# Shaping a minibinder for a Bacteroidota 8-oxo-dGTP diphosphatase

This site on an 8-oxo-dGTP diphosphatase from Bacteroidota mixes greasy side chains and glycine backbone with acidic and basic groups. A binder must cover the nonpolar surface without stranding polar atoms away from water. All structures and outcomes here are computed: a prediction, not an experiment, judges each mutant.

The target sequence is: MVKNYSGANWLPHISVDCVIFGFHENQLKVLLLKFKNTTVWSLSGGFVKSSEDIDQAASRVLFERTGLKDIYLEQFYTFGDVKRNHDAIKQHEKIQEQIGETRVDTSFLSDRYISIGYYALVDFSKVNVNLDQMSDQFSWADIHDIPSMFLDHRAIIDKALERLRWSLDQKLLAFNLLAETFTMSELQQVYETILGKKLVRTNFQRKILSMDILVRLEKRYLGGAHKAPYLYRFDEKKAKAYLSESDF

The starting binder, 63 residues in three helices, is: SFIKKLLNLLLKIAKKKAKDSGDSDEAKEDIKIIEQLLDIDDKSGDDNEDIMYYIVKIYIELS

Structure prediction before any mutation:
Amino acid sequence: MVKNYSGANWLPHISVDCVIFGFHENQLKVLLLKFKNTTVWSLSGGFVKSSEDIDQAASRVLFERTGLKDIYLEQFYTFGDVKRNHDAIKQHEKIQEQIGETRVDTSFLSDRYISIGYYALVDFSKVNVNLDQMSDQFSWADIHDIPSMFLDHRAIIDKALERLRWSLDQKLLAFNLLAETFTMSELQQVYETILGKKLVRTNFQRKILSMDILVRLEKRYLGGAHKAPYLYRFDEKKAKAYLSESDF
Amino acid sequence: SFIKKLLNLLLKIAKKKAKDSGDSDEAKEDIKIIEQLLDIDDKSGDDNEDIMYYIVKIYIELS
Repeated sequence: MVKNYSGANWLPHISVDCVIFGFHENQLKVLLLKFKNTTVWSLSGGFVKSSEDIDQAASRVLFERTGLKDIYLEQFYTFGDVKRNHDAIKQHEKIQEQIGETRVDTSFLSDRYISIGYYALVDFSKVNVNLDQMSDQFSWADIHDIPSMFLDHRAIIDKALERLRWSLDQKLLAFNLLAETFTMSELQQVYETILGKKLVRTNFQRKILSMDILVRLEKRYLGGAHKAPYLYRFDEKKAKAYLSESDF
Repeated sequence: SFIKKLLNLLLKIAKKKAKDSGDSDEAKEDIKIIEQLLDIDDKSGDDNEDIMYYIVKIYIELS
């Protein structure tokens, strides 16, 4: 139950956290905000108002922290581990004893909270970040070089990355990141960038072709290239059938 | 304000925890974050509804 204070019309016990991945020229990064005068980085997080839908709350929080608008945010996980909040009641009692004074009603802080994770993938070369007063810096950090994060925000990033990687095959994410026609090598590079590892070319090609979602086009002859690769495009009918089977 | 009272409570807890830990780098960063939240609350007034989000998260971690 939320006490009456400024901004007080929030849903109790629920928060949202937003992970914004950026992709451009085969680089995968995550948008991080640095707490002013610290070495600690954070995601865009906040509470849900009673008067808004939860997807609206995620968009509002992202805008307030970063100025980003018109970003399609997708829920990916609910962070509701009982152990995460298990001892809050006991810890609240201990803290009140340690300070010896309970002039402030902190009973609401002993409540269990859950967080709903949202993520998006954007082209980081095409967005403008505008920080709020909480932050003095932003960074598009490489997913392999994530600095010290606020509280549980590193775990939230890790879970969002699992969802992004799942989307490669289950939502055919890579085709949103490629031109209308592309080579097998270009497709493999997108997979490797998102997965964060190298793939064996012949194994990758066999897997992709077995999915039966591509149309092979003619080789692109460029007037001197004798080893020009085949071009491919997405077969919309077969991909739609593939995705229908995935969404069961 | 209510938010300011909560932040001052967190600051007292964080300073006690830092003293008990010998001023570890982690404890010092917690104090800095709370001090920044206090500064934001003083300047922004009602527009930063998400200070409460940080209060709740920090309270749980300090406990």

Each mutant is built on the current lead, the best design so far, and compared with it. Changes always refer to the binder.

## The start of helix 1 and the core of helix 3

With I3S in helix 1, the binder is predicted to bind as before. Neither isoleucine nor serine makes steady contact with the target, which probably explains the indifference. The change is not kept.

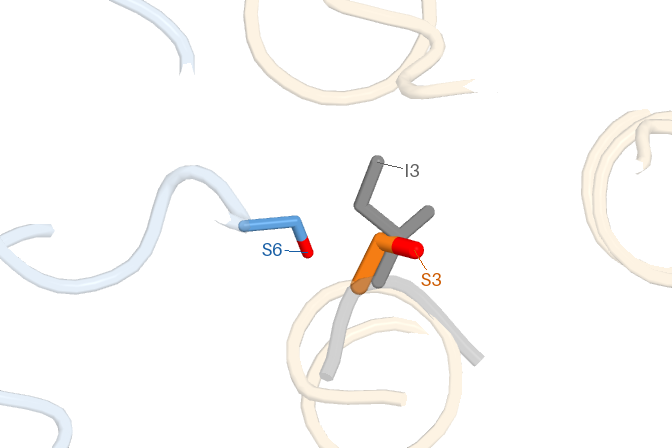
I3S near target S6, with the old side chain gray, the new one orange and target residues blue. Only one of the repeated predictions is pictured each time, with dashes for its possible hydrogen bonds; a bond that most other predictions lack is treated as absent in the text.

For Y53P with I58L, both in helix 3, the model expects binding to fall sharply, and finds no reliable pose. Binder Y53 had rested on target S15, G45, G46 and F47, and I58 on target F150. Proline removes a ring and tends to break helices, making it the likelier culprit.

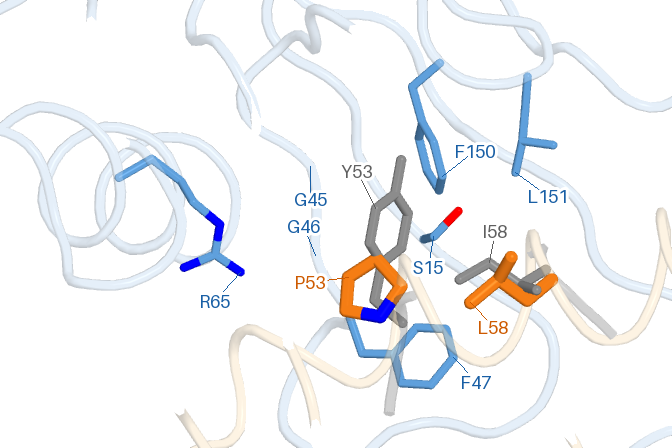
Y53P and I58L laid onto the earlier pose, near target G45, G46, F47 and F150.

Pairing E29D in helix 2 with Y53F greatly helps predicted binding. The shorter aspartate preserves the hydrogen bonds to target T39. Phenylalanine still covers target G45, G46 and F47, but gives up tyrosine's hydrogen bonds to target D17 and H153. Those bonds may not have repaid the cost of burying a hydroxyl, although neither change is tested alone. This mutant becomes the current lead.

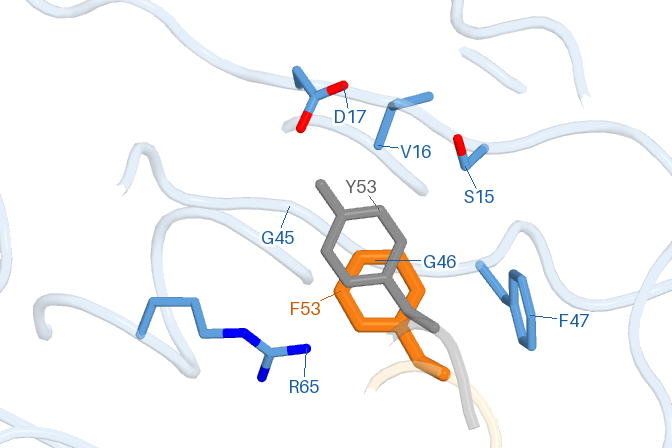
Y53F beside target S15, D17, G45, G46 and F47.

The F53A, I58K mutant is predicted to engage the target far less strongly than the current lead, with no dependable placement. Alanine strips the ring from the glycine patch, while lysine puts a charge where isoleucine grazed target F150. Either could be costly.

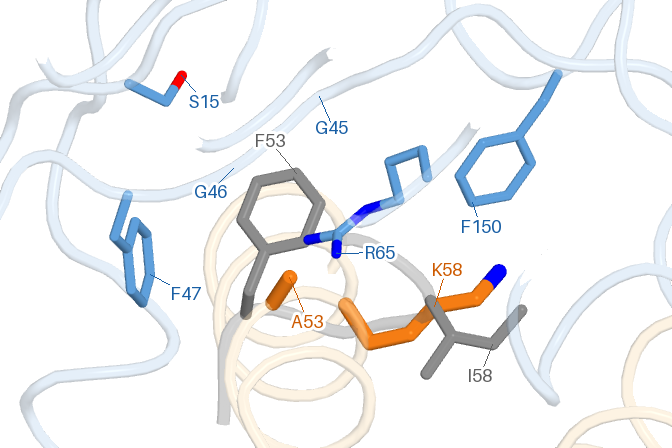
F53A and I58K laid onto the earlier pose, near target G45, G46, F47 and F150.

Carrying F53L and S63M, the binder is expected to bind much less readily, and its position becomes uncertain. The terminal serine had touched target D87, A88 and Q91. Leucine is hydrophobic but not flat, so the three failed substitutions at 53 suggest that the glycines favor an aromatic face, though each came with a second change.

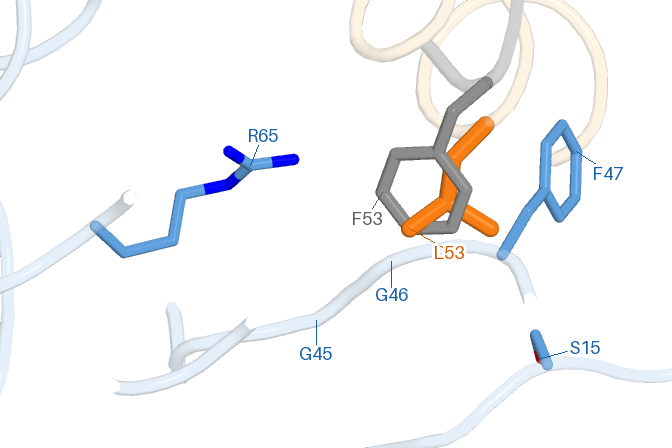
F53L beside target S15, G45, G46 and F47.

## Helix 2 and the polar contacts of helix 3

For I40L in helix 2 with S63T, the model expects binding to fall. Leucine keeps isoleucine's contacts with target Q133 and M134, but threonine leaves the serine's partners and only brushes target N85. Helix 1 contacts also rearrange, so the cause is unclear.

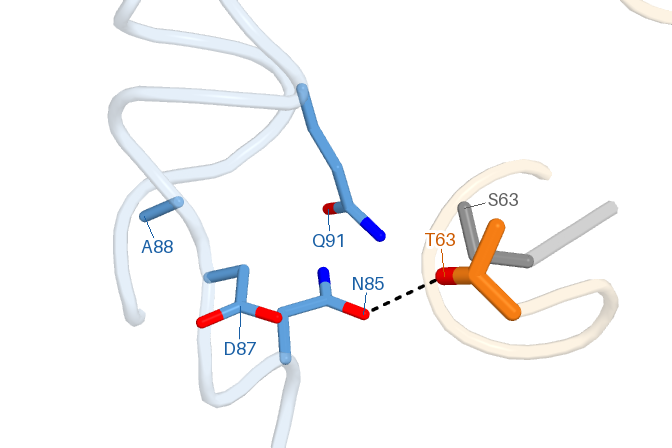
S63T near target N85, D87, A88 and Q91.

Combining Q36E in helix 2 with D50W in helix 3 badly hurts predicted binding, leaving no convincing complex. Binder Q36 had only skimmed the target, whereas D50 formed a salt bridge with target R65, despite lying near acidic E64 and D132. Tryptophan loses that pairing and may crowd this polar spot.

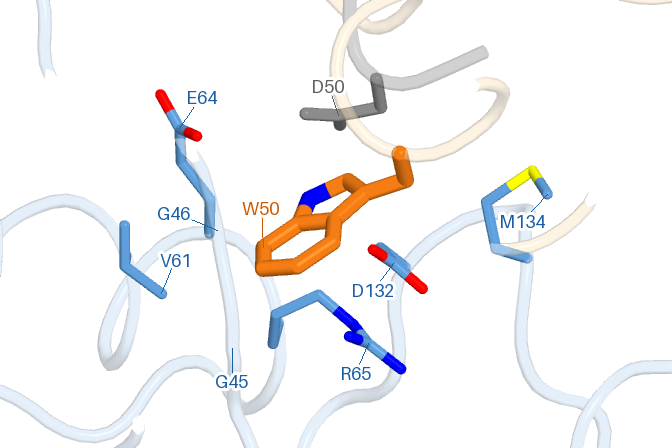
D50W near target E64, R65 and D132.

The Q36D, L37G mutant is modelled as engaging far more weakly than the current lead, again without a settled pose. Glycine removes leucine's contact with target M134 and can loosen a helix. Both this mutant and the previous one also make position 36 acidic, which may contribute.

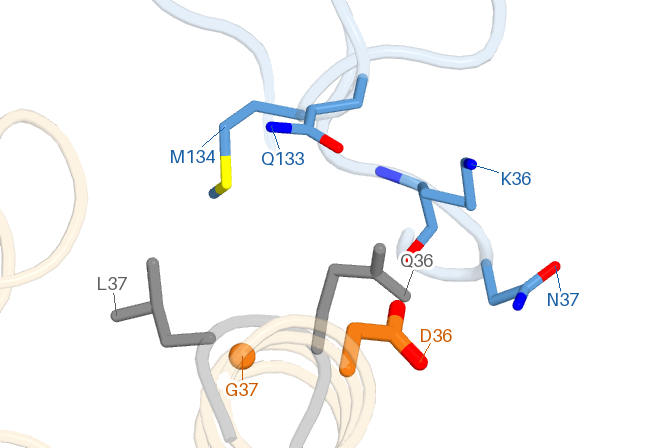
Q36D and L37G laid onto the earlier pose, near target K36, Q133 and M134.

With D29Y and K57R, the binder is predicted to bind much less readily. Tyrosine keeps contact with target V40 but loses the hydrogen bonds to T39. On helix 3, arginine gains a salt bridge to target D17 and loses lysine's contact with F150. A new ion pair evidently need not outweigh what is given up. The E29D, Y53F design remains the current lead.

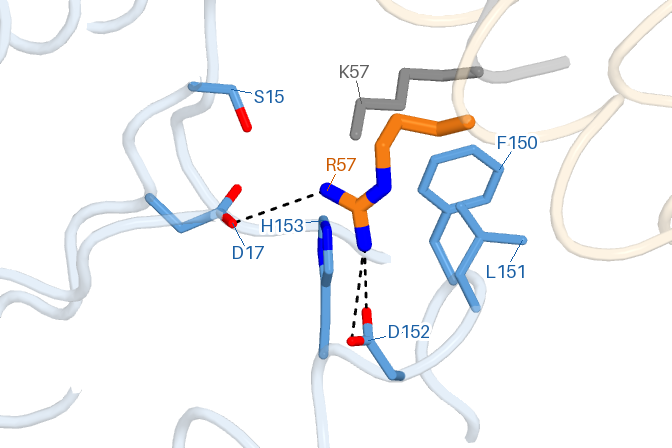
K57R near target D17, F150 and L151.

## The C-terminal half of helix 3

For I60M with E61Q, the model expects binding to rise. Methionine reaches target R84, where isoleucine touched L151. Glutamine stays against target F150 and adds a hydrogen bond to the L151 backbone, plausibly because its amide can donate one where glutamate cannot. Binder K57 also gains a hydrogen bond to target S15. Both changes enter the current lead, their shares unresolved.

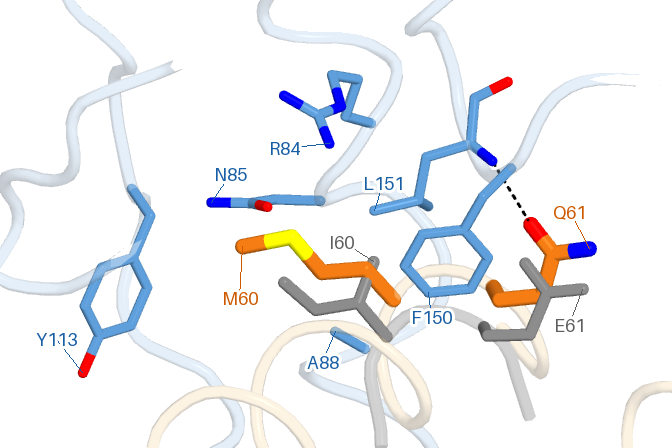
I60M and E61Q near target R84, F150 and L151.

Y54F with L62V neither helps nor hurts predicted binding. Phenylalanine loses the hydrogen bond to target R65 but lies against it and still covers target F35 and M134, suggesting that the ring matters more than the hydroxyl. Valine drops a marginal contact with target Q91. Neither change is kept.

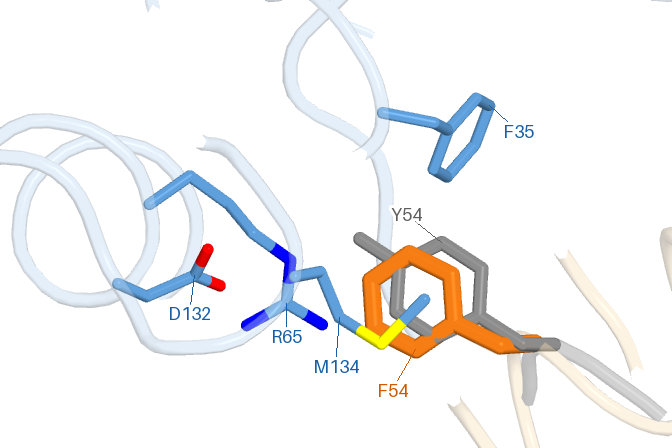
Y54F beside target F35, R65 and M134.

## Helix 1 and the target's helical flank

The F2A mutant is predicted to engage the target about as strongly as the current lead. Alanine still touches target V104 but lets go of Y5 and T106, so this ring seems to add little. F2 stays.

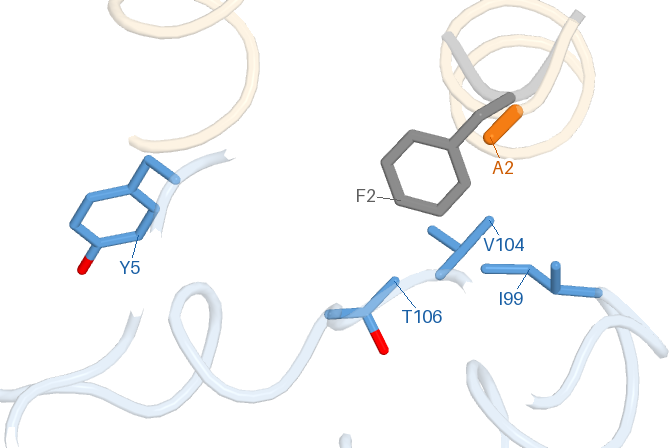
F2A near target Y5, V104 and T106.

With L9F, the binder is expected to bind more readily. Leucine touched target I95, Q98 and I99. Phenylalanine leaves Q98, retains both isoleucines and extends to target H92, Q96, T102, T106 and L109. The larger ring apparently fills a hollow that leucine only edged into. This change, made alone, joins the current lead.

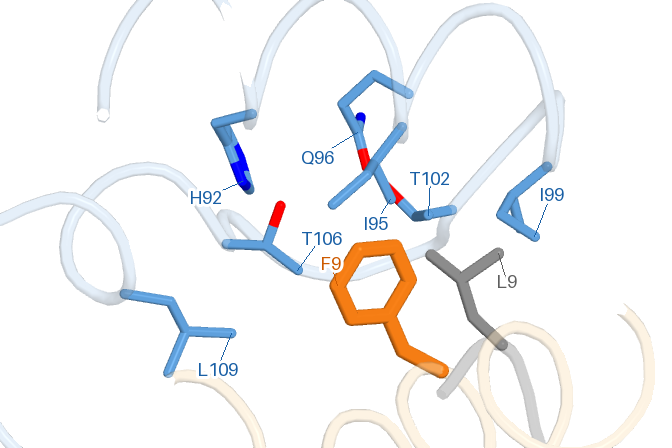
L9F among target H92, I95, Q96, I99, T102, T106 and L109.

## Around target M134 and F150

For I40R with Y54M, the model expects binding to fall. Arginine only grazes target Q133 and M134, where isoleucine sat firmly, and binder L37 loses M134 too. Methionine keeps target F35 and M134 and adds F150, but lacks tyrosine's ring and its bond to R65. Poorer coverage of M134 may be responsible, and the pair is dropped.

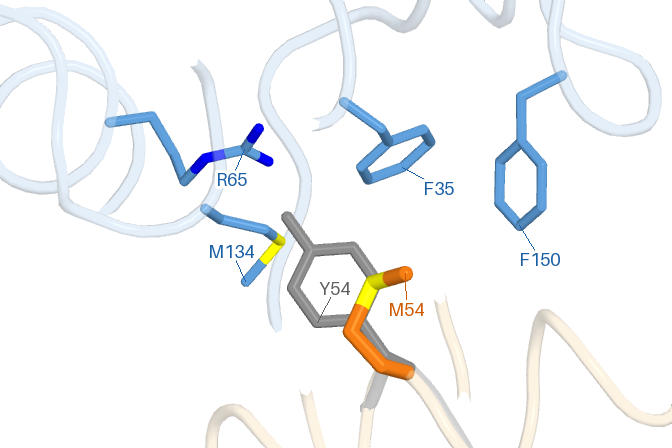
Y54M near target F35, R65, M134 and F150.

D39E in helix 2 with K57Q leaves predicted binding about level. Position 39 has no steady partner either way. Glutamine loses the hydrogen bond to target S15 but still lies along F150 and L151, so lysine's charge appears dispensable. Neither change is adopted.

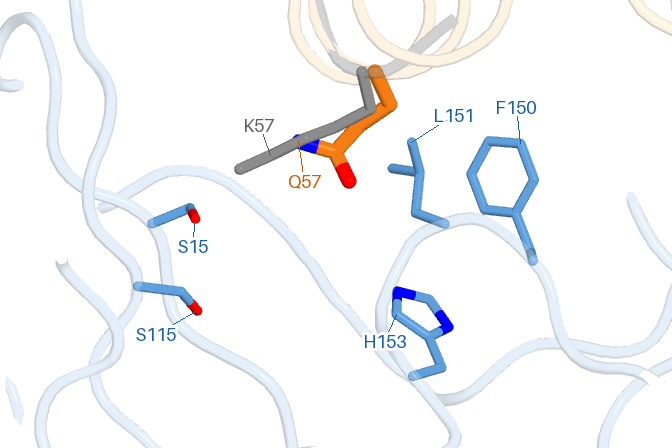
K57Q near target S15, F150 and L151.

## What this target wants

The best design carries L9F, E29D, Y53F, I60M and E61Q. Its interface is confidently modelled, and it is predicted to bind far better than the start.

Its sequence is: SFIKKLLNFLLKIAKKKAKDSGDSDEAKDDIKIIEQLLDIDDKSGDDNEDIMFYIVKIYMQLS

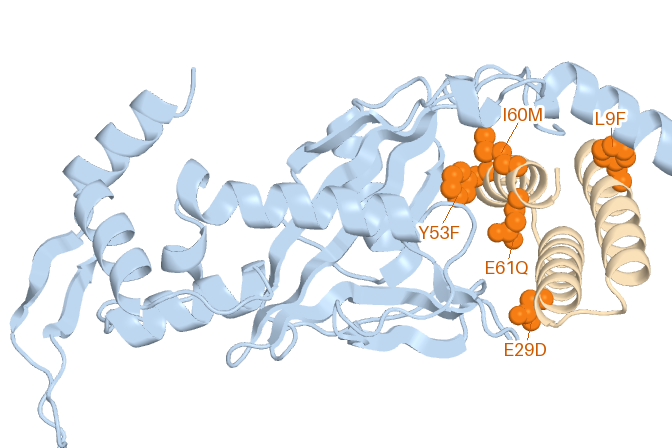
The final complex, with the target pale blue, the binder pale orange and changed side chains as orange spheres.

The predictions favor aromatic rings at three binder positions: phenylalanine at 53 over target G45, G46 and F47, phenylalanine at 9 against the target's helical flank, and tyrosine or phenylalanine at 54 beside target F35. L37 and I40 supply nonpolar cover for target M134.

Around these, the favored design has D29 hydrogen-bonded to target T39, D50 paired with target R65, and M60 and Q61 against target L151. Position 57 accepts lysine or glutamine, while 2, 3, 39 and 62 tolerate the substitutions tried.

The predictions argue against nonaromatic residues at 53, bulky rings at 29 or 50, glycine at 37, acids at 36 and added positive charge at 40 or 58. Each of these warnings comes from paired changes, so it is less certain than the gain from F9.